Interface substitutions in a nanobody designed against a DUF7768 domain-containing protein

The target was a DUF7768 domain-containing protein from Bacillota, possibly a single domain of it. The binding site comprised one face of a helix, with neighboring strands and loops.

Target sequence: MTRNPNYKPLVFISSPFSGDVESNIVKARKYCRFAVDNGYIPVAPHLLYPQFMNEKNERDSALHMGIVLLGKCEEVWVFGDTLSEGMLQEVLQAEYWGKIVRCFNEACEEVKHA

Starting nanobody (VHH, 124 residues): QVQLQESGGGLVQPGGSLRLSCAASGFTFNLWIMSWVRQAPGEGREWVSDINKSGTETFYADSVKGRFTIARDNVKNTLYLLMDSLKSDDTAVYYCARSESFKPGANLDQLRHWGQGTQVTVSS

A model of the two together, with the target as the first chain:
Amino acid sequence: MTRNPNYKPLVFISSPFSGDVESNIVKARKYCRFAVDNGYIPVAPHLLYPQFMNEKNERDSALHMGIVLLGKCEEVWVFGDTLSEGMLQEVLQAEYWGKIVRCFNEACEEVKHA
Amino acid sequence: QVQLQESGGGLVQPGGSLRLSCAASGFTFNLWIMSWVRQAPGEGREWVSDINKSGTETFYADSVKGRFTIARDNVKNTLYLLMDSLKSDDTAVYYCARSESFKPGANLDQLRHWGQGTQVTVSS
């Protein structure tokens, strides 16, 4: 095997965006920082696409683009107690593709099943 | 692959109590709304109860409110149904199911993964 020694896996960051948007953005940045600290490349479409896409008019397109990026990730990390409609679609697709899905609370502590 | 295994059913007298368990594996249990559904002989399936992913909110069909309690243990990946004050009407096969809805109270169409069921029989 000739795996690049500098390789870092991509991880999809699934967390709330809608509702308290400013608070949710701050939390999502923390989750991305946590992924970086653990040797992963975080992918957070909900931090990226709202900067230049209209959520009301382009929600379906943004979701699709996020799913394409999810397909490139090795893992999905789900943060918090809430599973929003968009997060549900991400998790269902990840399960369909057989991706590893891990759960964390908002303090970035992994919530493991026994 | 999603696996759900119910247990704890049996024969019990009216007024009795029973605890059902559902062992979950093959998926990340604490991401999902979980449900109990029952099917009496000759009847369609009837939604019984939902619990949100953290276990902090529970919902019940009118026919079981005040008598049944749904609970979950996200460390052990186990769903529970505590049944008190059992009546003959409660005789059914009870199924554990994973809901593919983002809200509690999902209808049966959103319950895409089911266990094998456990028989509860209430008779004197």
């Amino acid at each position: 095997m000739t795996r690049n020694p500098n390789y870092k896996p991509l991880v999809f960051i699934s967390s709330p965006f809608s509702g308290d948007v400013e608070s949710n953005i701050v939390k999502a940045r923390k989750y991305c920082r946590f992924a970086v600290d653990n040797g992963y490349i975080p992918v957070a479409p909900h931090l990226l696409y709202p900067q230049f896409m209209n959520e009301k008019n382009e929600r379906d397109s943004a979701l699709h683009m996020g799913i394409v990026l999810l397909g490139k990730c090795e893992e999905v990390w789900v943060f918090g107690d809430t599973l929003s409609e968009g997060m549900l679609q991400e998790v269902l697709q990840a399960e369909y593709w057989g991706k590893i899905v891990r759960c964390f609370n908002e303090a970035c502590e992994e919530v493991k099943h026994a | 692959q999603v696996q759900l295994q119910e247990s704890g059913g049996g024969l019990v007298q009216p007024g009795g109590s029973l605890r059902l368990s559902c062992a979950a594996s093959g998926f990340t249990f604490n991401l999902w709304i979980m449900s109990w559904v029952r099917q009496a002989p000759g009847e369609g399936r009837e939604w019984v109860s939902d619990i949100n992913k953290s276990g902090t909110e529970t919902f019940y069909a009118d026919s079981v409110k005040g008598r049944f309690t749904i609970a979950r243990d996200n460390v052990k990946n186990t769903l529970y149904l505590l049944m008190d004050s059992l009546k003959s009407d409660d005789t059914a096969v009870y199924y554990c199911a994973r809901s593919e809805s983002f809200k509690p109270g999902a209808n049966l169409d959103q319950l895409r993964h089911w266990g094998q069921g456990t028989q509860v029989t209430v008779s004197s």

All structures were predicted and all binding outcomes inferred from them; nothing was measured. Numbering was sequential along each chain and followed no antibody scheme.

In the starting model, binder Leu31 and Trp32 in CDR1 covered a hydrophobic surface formed by target Val78, Leu88, Val91, Leu92 and Cys103. Lys53 in CDR2 met the target loop preceding the helix, and Arg98, Glu100 and Phe102 in CDR3 lay along the helix. Each mutant was made from, and compared with, the best design so far, termed the parent. Only improvements were carried forward.

According to the structural model, W32P decreased binding to the target. Binder Trp32 had rested against target Leu88, Val91 and Leu92, whereas the mutant could not be placed reliably. Proline probably covered too little of this patch, and may also have distorted CDR1.

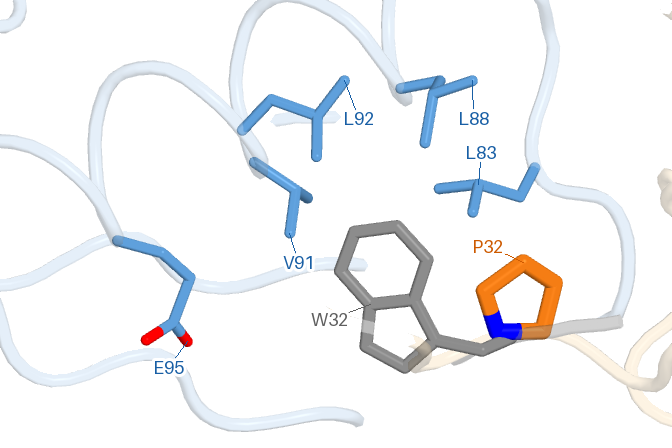
W32P beside target Leu88, Val91 and Leu92, with the old side chain in gray, the new one in orange and target residues in blue. In every panel, a dashed line is a polar contact in that particular model; some don't hold up in repeat predictions, and the text doesn't count them.

The combined effect of R98W and E100F was to reduce predicted binding. Binder Arg98 had formed a salt bridge with target Glu95, and Glu100 had touched target Leu92. The mutant's position was uncertain; the lost charge pair or the bulk of two aromatic rings could have been responsible.

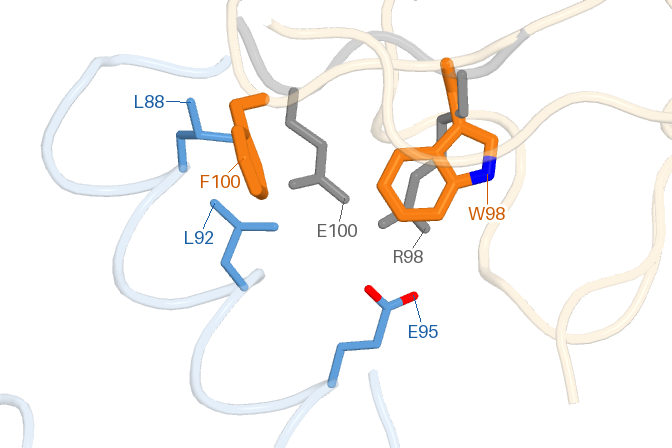
R98W and E100F superimposed on the parent's pose, near target Leu88, Leu92 and Glu95.

When N30L was introduced, predicted affinity rose. Asn30 in CDR1 had only grazed target Cys103 and Val111, while leucine packed against both. A nonpolar side chain appeared to suit this hydrophobic pair, even though binder Leu31 lost its contact with target Val91. This mutant became the parent.

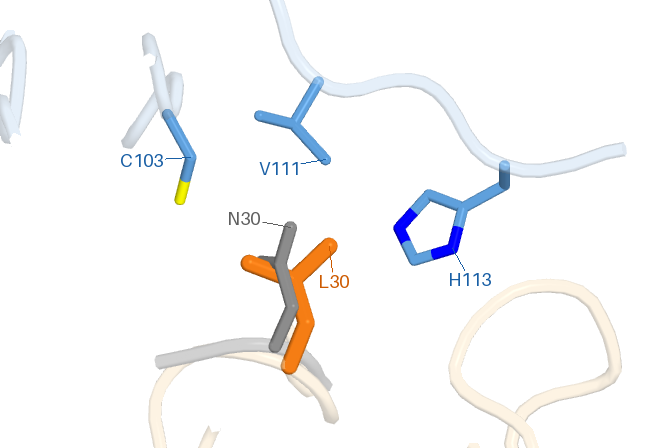
N30L with target Cys103, Val111 and His113.

For the binder carrying R98H and E100L, modelled association was strongly disfavored relative to the parent, and no dependable complex emerged. Histidine is shorter than arginine and mostly neutral, so it was unlikely to preserve the salt bridge to target Glu95. Its effect could not be separated from that of the new leucine.

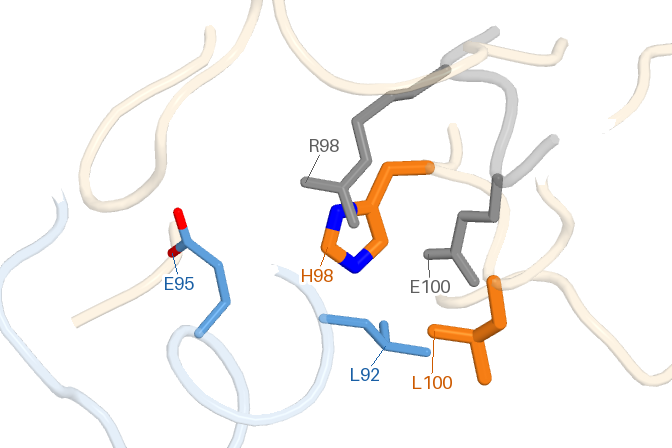
R98H and E100L near target Leu92 and Glu95.

With K53T, computed target engagement was reduced. In this parent, binder Lys53 lay against target Asp81, whereas threonine made only marginal contact with Asp81 and Thr82. The shorter side chain seemed unable to reach the loop properly. New contacts from binder Thr28 to target Cys103 and from binder Leu31 to target Leu83 did not compensate.

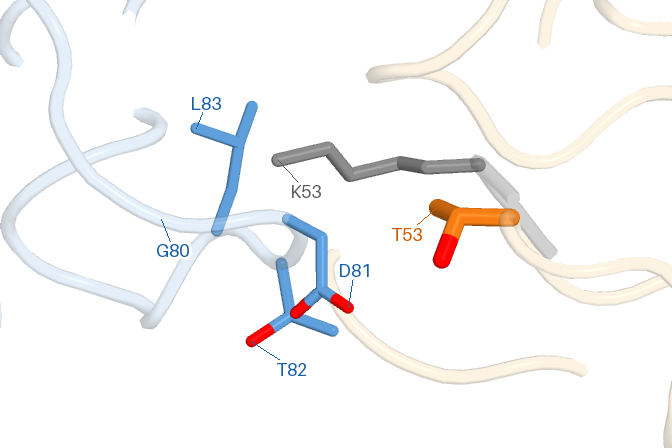
K53T beside the target loop from Gly80 to Leu83.

In the model, W32Y together with S101M greatly decreased binding. Binder Trp32 had covered the hydrophobic face of the helix, while Ser101 had just reached target Leu88. The mutant had no well-defined binding mode. A hydroxyl on a nonpolar patch and crowding by methionine were both plausible causes.

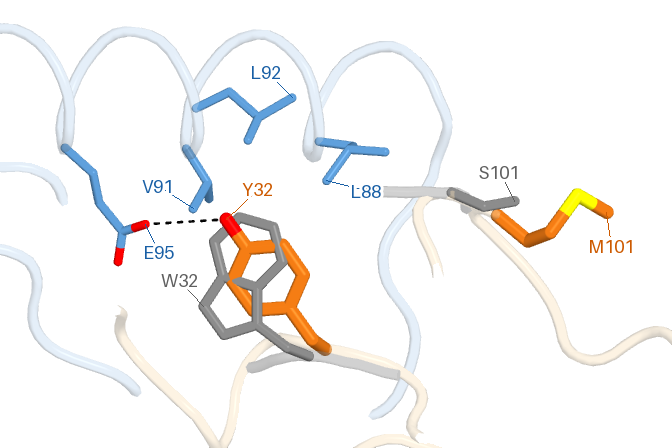
W32Y and S101M with target Leu88, Val91, Leu92 and Glu95.

The result of pairing L30Y with S101M was a sharp reduction in predicted binding. Binder Leu30 had fitted against target Cys103 and Val111, where tyrosine may have been too large, but no trustworthy arrangement was obtained. Both mutants containing Met101 fared badly, which cast suspicion on that residue without isolating it.

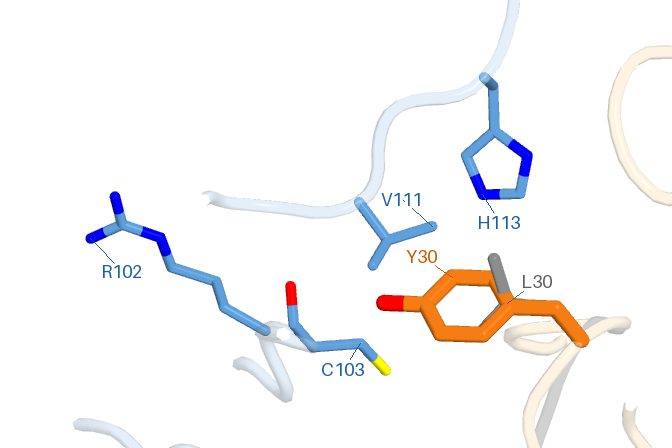
L30Y overlaid on the parent's pose, near target Cys103, Val111 and His113.

When F102V was placed in CDR3, expected affinity increased. Binder Phe102 had contacted target Ser84 and Glu85 at the start of the helix. Valine kept both contacts and added target Leu88, suggesting that a compact, branched side chain settled into this corner better than a flat ring. The substitution joined N30L in the parent.

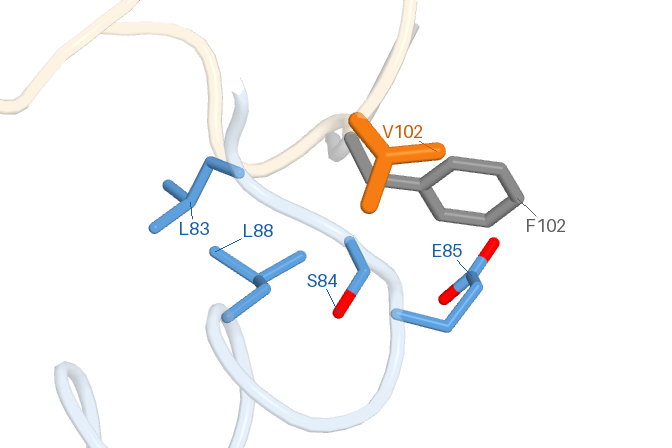
F102V with target Leu83, Ser84, Glu85 and Leu88.

For the R98K mutant, predicted association was much less favorable than for the parent. The salt bridge from binder Arg98 to target Glu95 gave way to a complex that could not be modelled with confidence. Since lysine is also positive, charge alone appeared insufficient. Arginine's longer reach and its guanidinium group, which can donate two hydrogen bonds to a carboxylate, probably mattered.

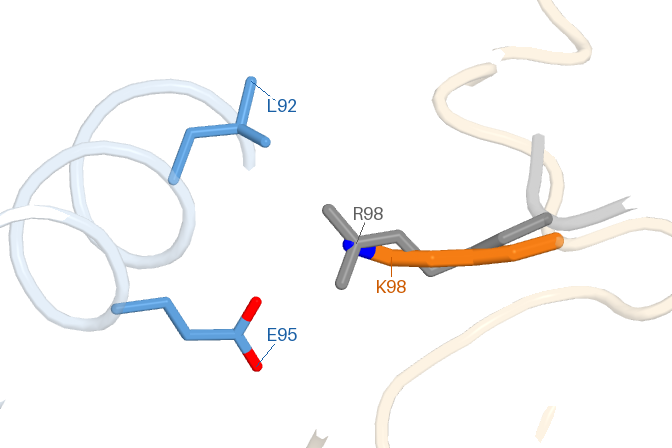
R98K near target Leu92 and Glu95.

The effect of W32R and V102N was to lower modelled target engagement. Of the tryptophan's three helix contacts, binder Arg32 kept only target Leu88. Binder Asn102 hydrogen-bonded to the backbone of target Leu83 and still touched Glu85, but lost Ser84 and Leu88. Elsewhere, binder Thr28 gained hydrogen bonds to target Glu95, while the Arg98 salt bridge and the contact of binder Glu100 with target Leu92 disappeared. The new polar interactions apparently did not repay these losses.

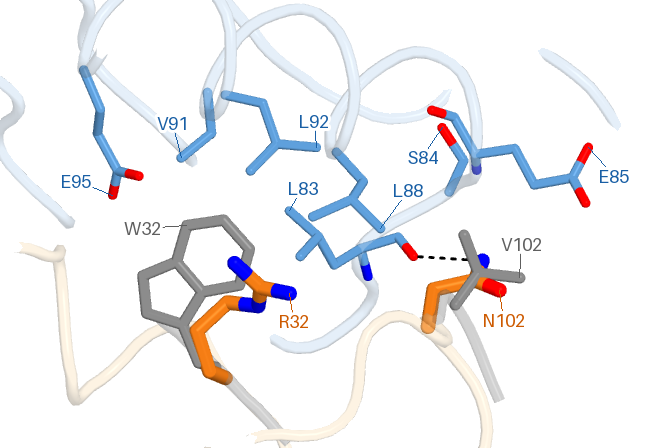
W32R and V102N with target Leu83, Glu85, Leu88, Leu92 and Glu95.

According to the prediction, K53G severely weakened binding. Binder Lys53 had packed against target Asp81 and, in this parent, hydrogen-bonded to the backbone of Gly80. The mutant found no convincing position on the target. Glycine removed the side chain entirely and may also have loosened CDR2.

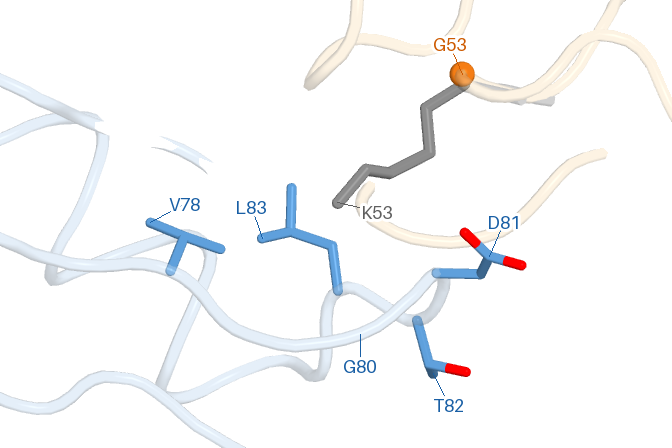
K53G laid onto the parent's pose, beside target Val78 and Gly80 to Leu83.

What W32F and I100 in place of glutamate (E100I) did together was boost predicted binding substantially. Binder Phe32 retained the contacts with target Leu88, Val91 and Leu92. Binder Ile100 still met target Leu92, but no longer held a negative charge near target Glu95. Relief of that repulsion and a better hydrophobic match were likely contributors, although neither substitution was tested alone. Binder Lys53 also moved its hydrogen bond from the backbone of target Gly80 to that of Asp81, against which it no longer packed. Both substitutions were carried forward.

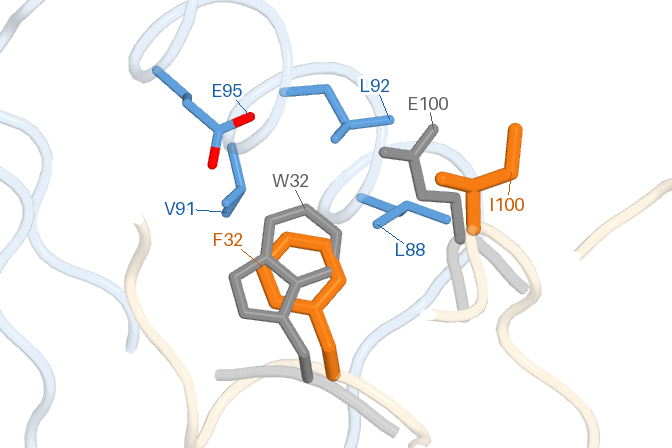
W32F and E100I with target Leu88, Val91, Leu92 and Glu95.

When T28S was put into this new parent, computed affinity fell. Thr28 in CDR1 had lightly brushed target Val101, Cys103 and His113, and serine brushed only Val101 and His113. The missing methyl group may have mattered, but such faint contacts explained little.

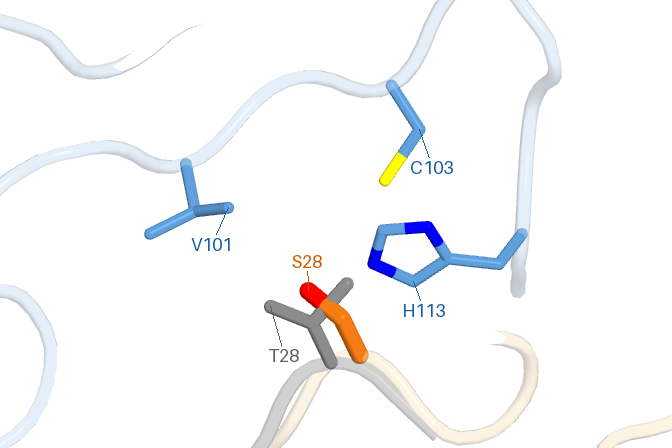
T28S near target Val101, Cys103 and His113.

For the binder carrying L30M, predicted association was about on par with the parent. Binder Leu30 now lay against target Cys103 and His113, and methionine additionally reached Val111. The site seemed to accept either aliphatic side chain, with methionine's flexibility perhaps offsetting its extra contact. Leucine was retained.

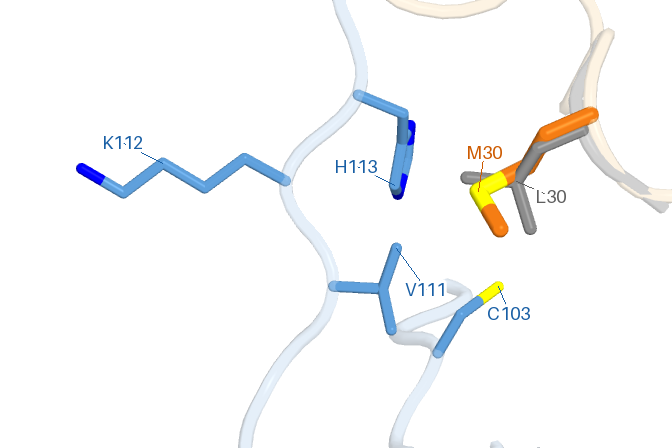
L30M with target Cys103, Val111, Lys112 and His113.

With K53R and S101F, modelled target engagement was greatly reduced. Binder Arg53 reproduced the lysine's hydrogen bond to the backbone of target Asp81 and its packing against Leu83. Binder Phe101, like serine, scarcely reached target Leu88. The contacts therefore did not account for the loss.

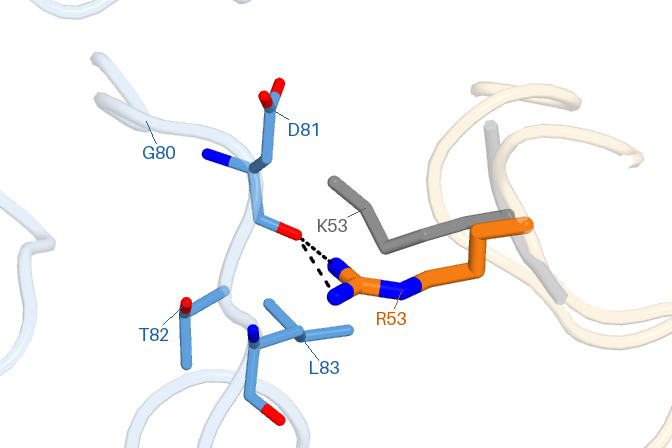
K53R beside target Gly80, Asp81, Thr82 and Leu83.

The structural model indicated that R98H with I100T markedly decreased binding, leaving no reliable docked arrangement. The pair replaced both the binder's salt-bridge partner for target Glu95 and its nonpolar contact with target Leu92. Either change could have contributed, though the result matched the poor showing of every other mutant lacking Arg98.

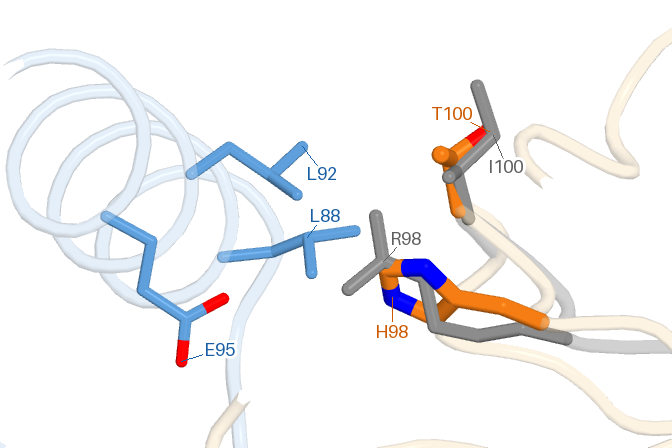
R98H and I100T near target Leu88, Leu92 and Glu95.

The consequence of V102H was weaker predicted binding. Histidine kept the contacts with target Ser84 and Glu85 but lost Leu88, while binder Lys53 regained packing against target Asp81. Histidine thus resembled the original phenylalanine, supporting the inference that rings fitted this position less well than valine.

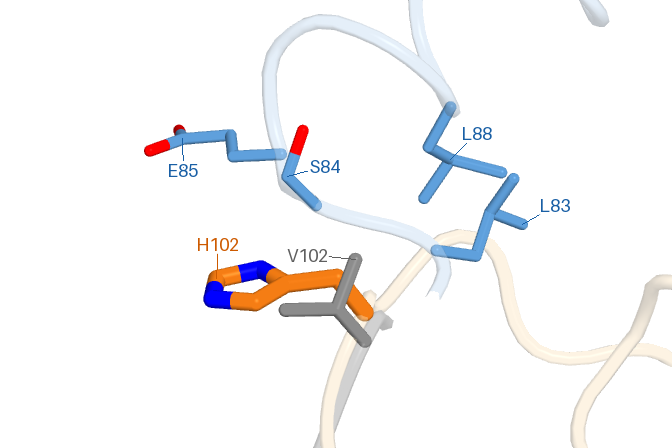
V102H with target Leu83, Ser84, Glu85 and Leu88.

When T28L was introduced, expected affinity dropped. Leucine made firmer contact than threonine with target Val101 and His113, and binder Leu30 and Lys53 gained contacts with target Val111 and Asp81, respectively. However, binder Leu31 lost target Val78. Added bulk at the rim may have shifted CDR1 away from a more valuable contact.

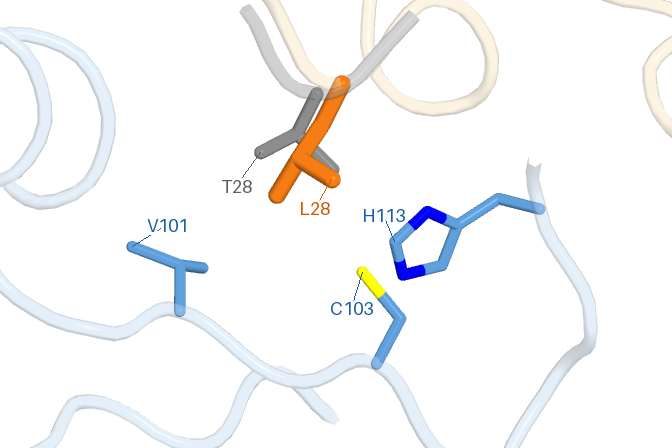
T28L near target Val101, Cys103 and His113.

For the mutant combining K53W and V102L, computed association was strongly disfavored. Binder Trp53 kept the hydrogen bond to the backbone of target Asp81 and packed against Asp81 instead of Leu83. Binder Leu102 added target Leu83 to the valine's contacts, but binder Phe32 lost target Leu88. The larger side chains may have disturbed packing on the helix, although their separate contributions were unknown.

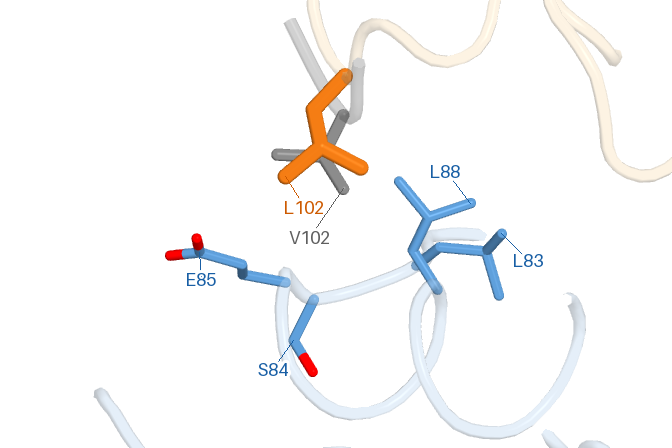
V102L with target Leu83, Ser84, Glu85 and Leu88.

The highest-ranked design in the series carried N30L, W32F, E100I and F102V. It was predicted to bind far better than the starting nanobody, and its interface was modelled with confidence.

Final sequence: QVQLQESGGGLVQPGGSLRLSCAASGFTFLLFIMSWVRQAPGEGREWVSDINKSGTETFYADSVKGRFTIARDNVKNTLYLLMDSLKSDDTAVYYCARSISVKPGANLDQLRHWGQGTQVTVSS

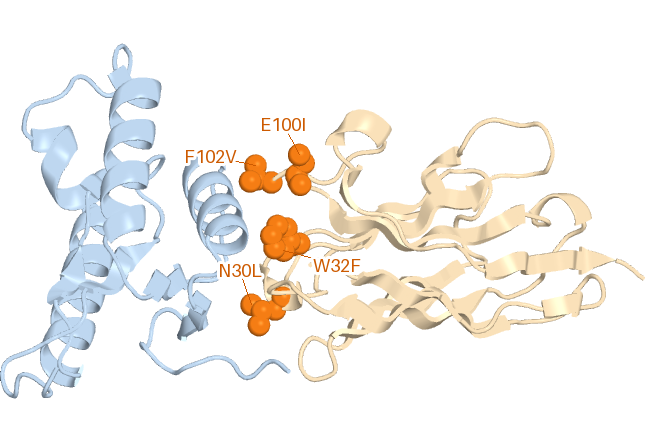
The whole final complex, with the target in pale blue, the binder in pale orange and side chains that differ from the start as orange spheres.

Overall, the predictions favored a binder with a hydrophobic surface of moderately sized side chains, flanked by two polar anchors. In CDR1, this meant leucine or methionine at position 30 near target Cys103, Leu31 (never varied) against target Val78, Val91 and Cys103, and phenylalanine at 32 across the helix. In CDR3, it meant valine at 102 reaching target Leu88 and, in combination with Phe32, isoleucine at 100 against target Leu92. The anchors were binder Arg98, paired with target Glu95, and binder Lys53, hydrogen-bonded to the target loop backbone; every mutant replacing either ranked lower, even when the charge was kept. The predictions also favored leaving binder Thr28 unchanged and avoiding proline at 32 and rings at 102. More tentatively, because the evidence came from paired substitutions, they argued against tyrosine or arginine at 32, bulk at 101 and an acidic binder residue beside target Glu95.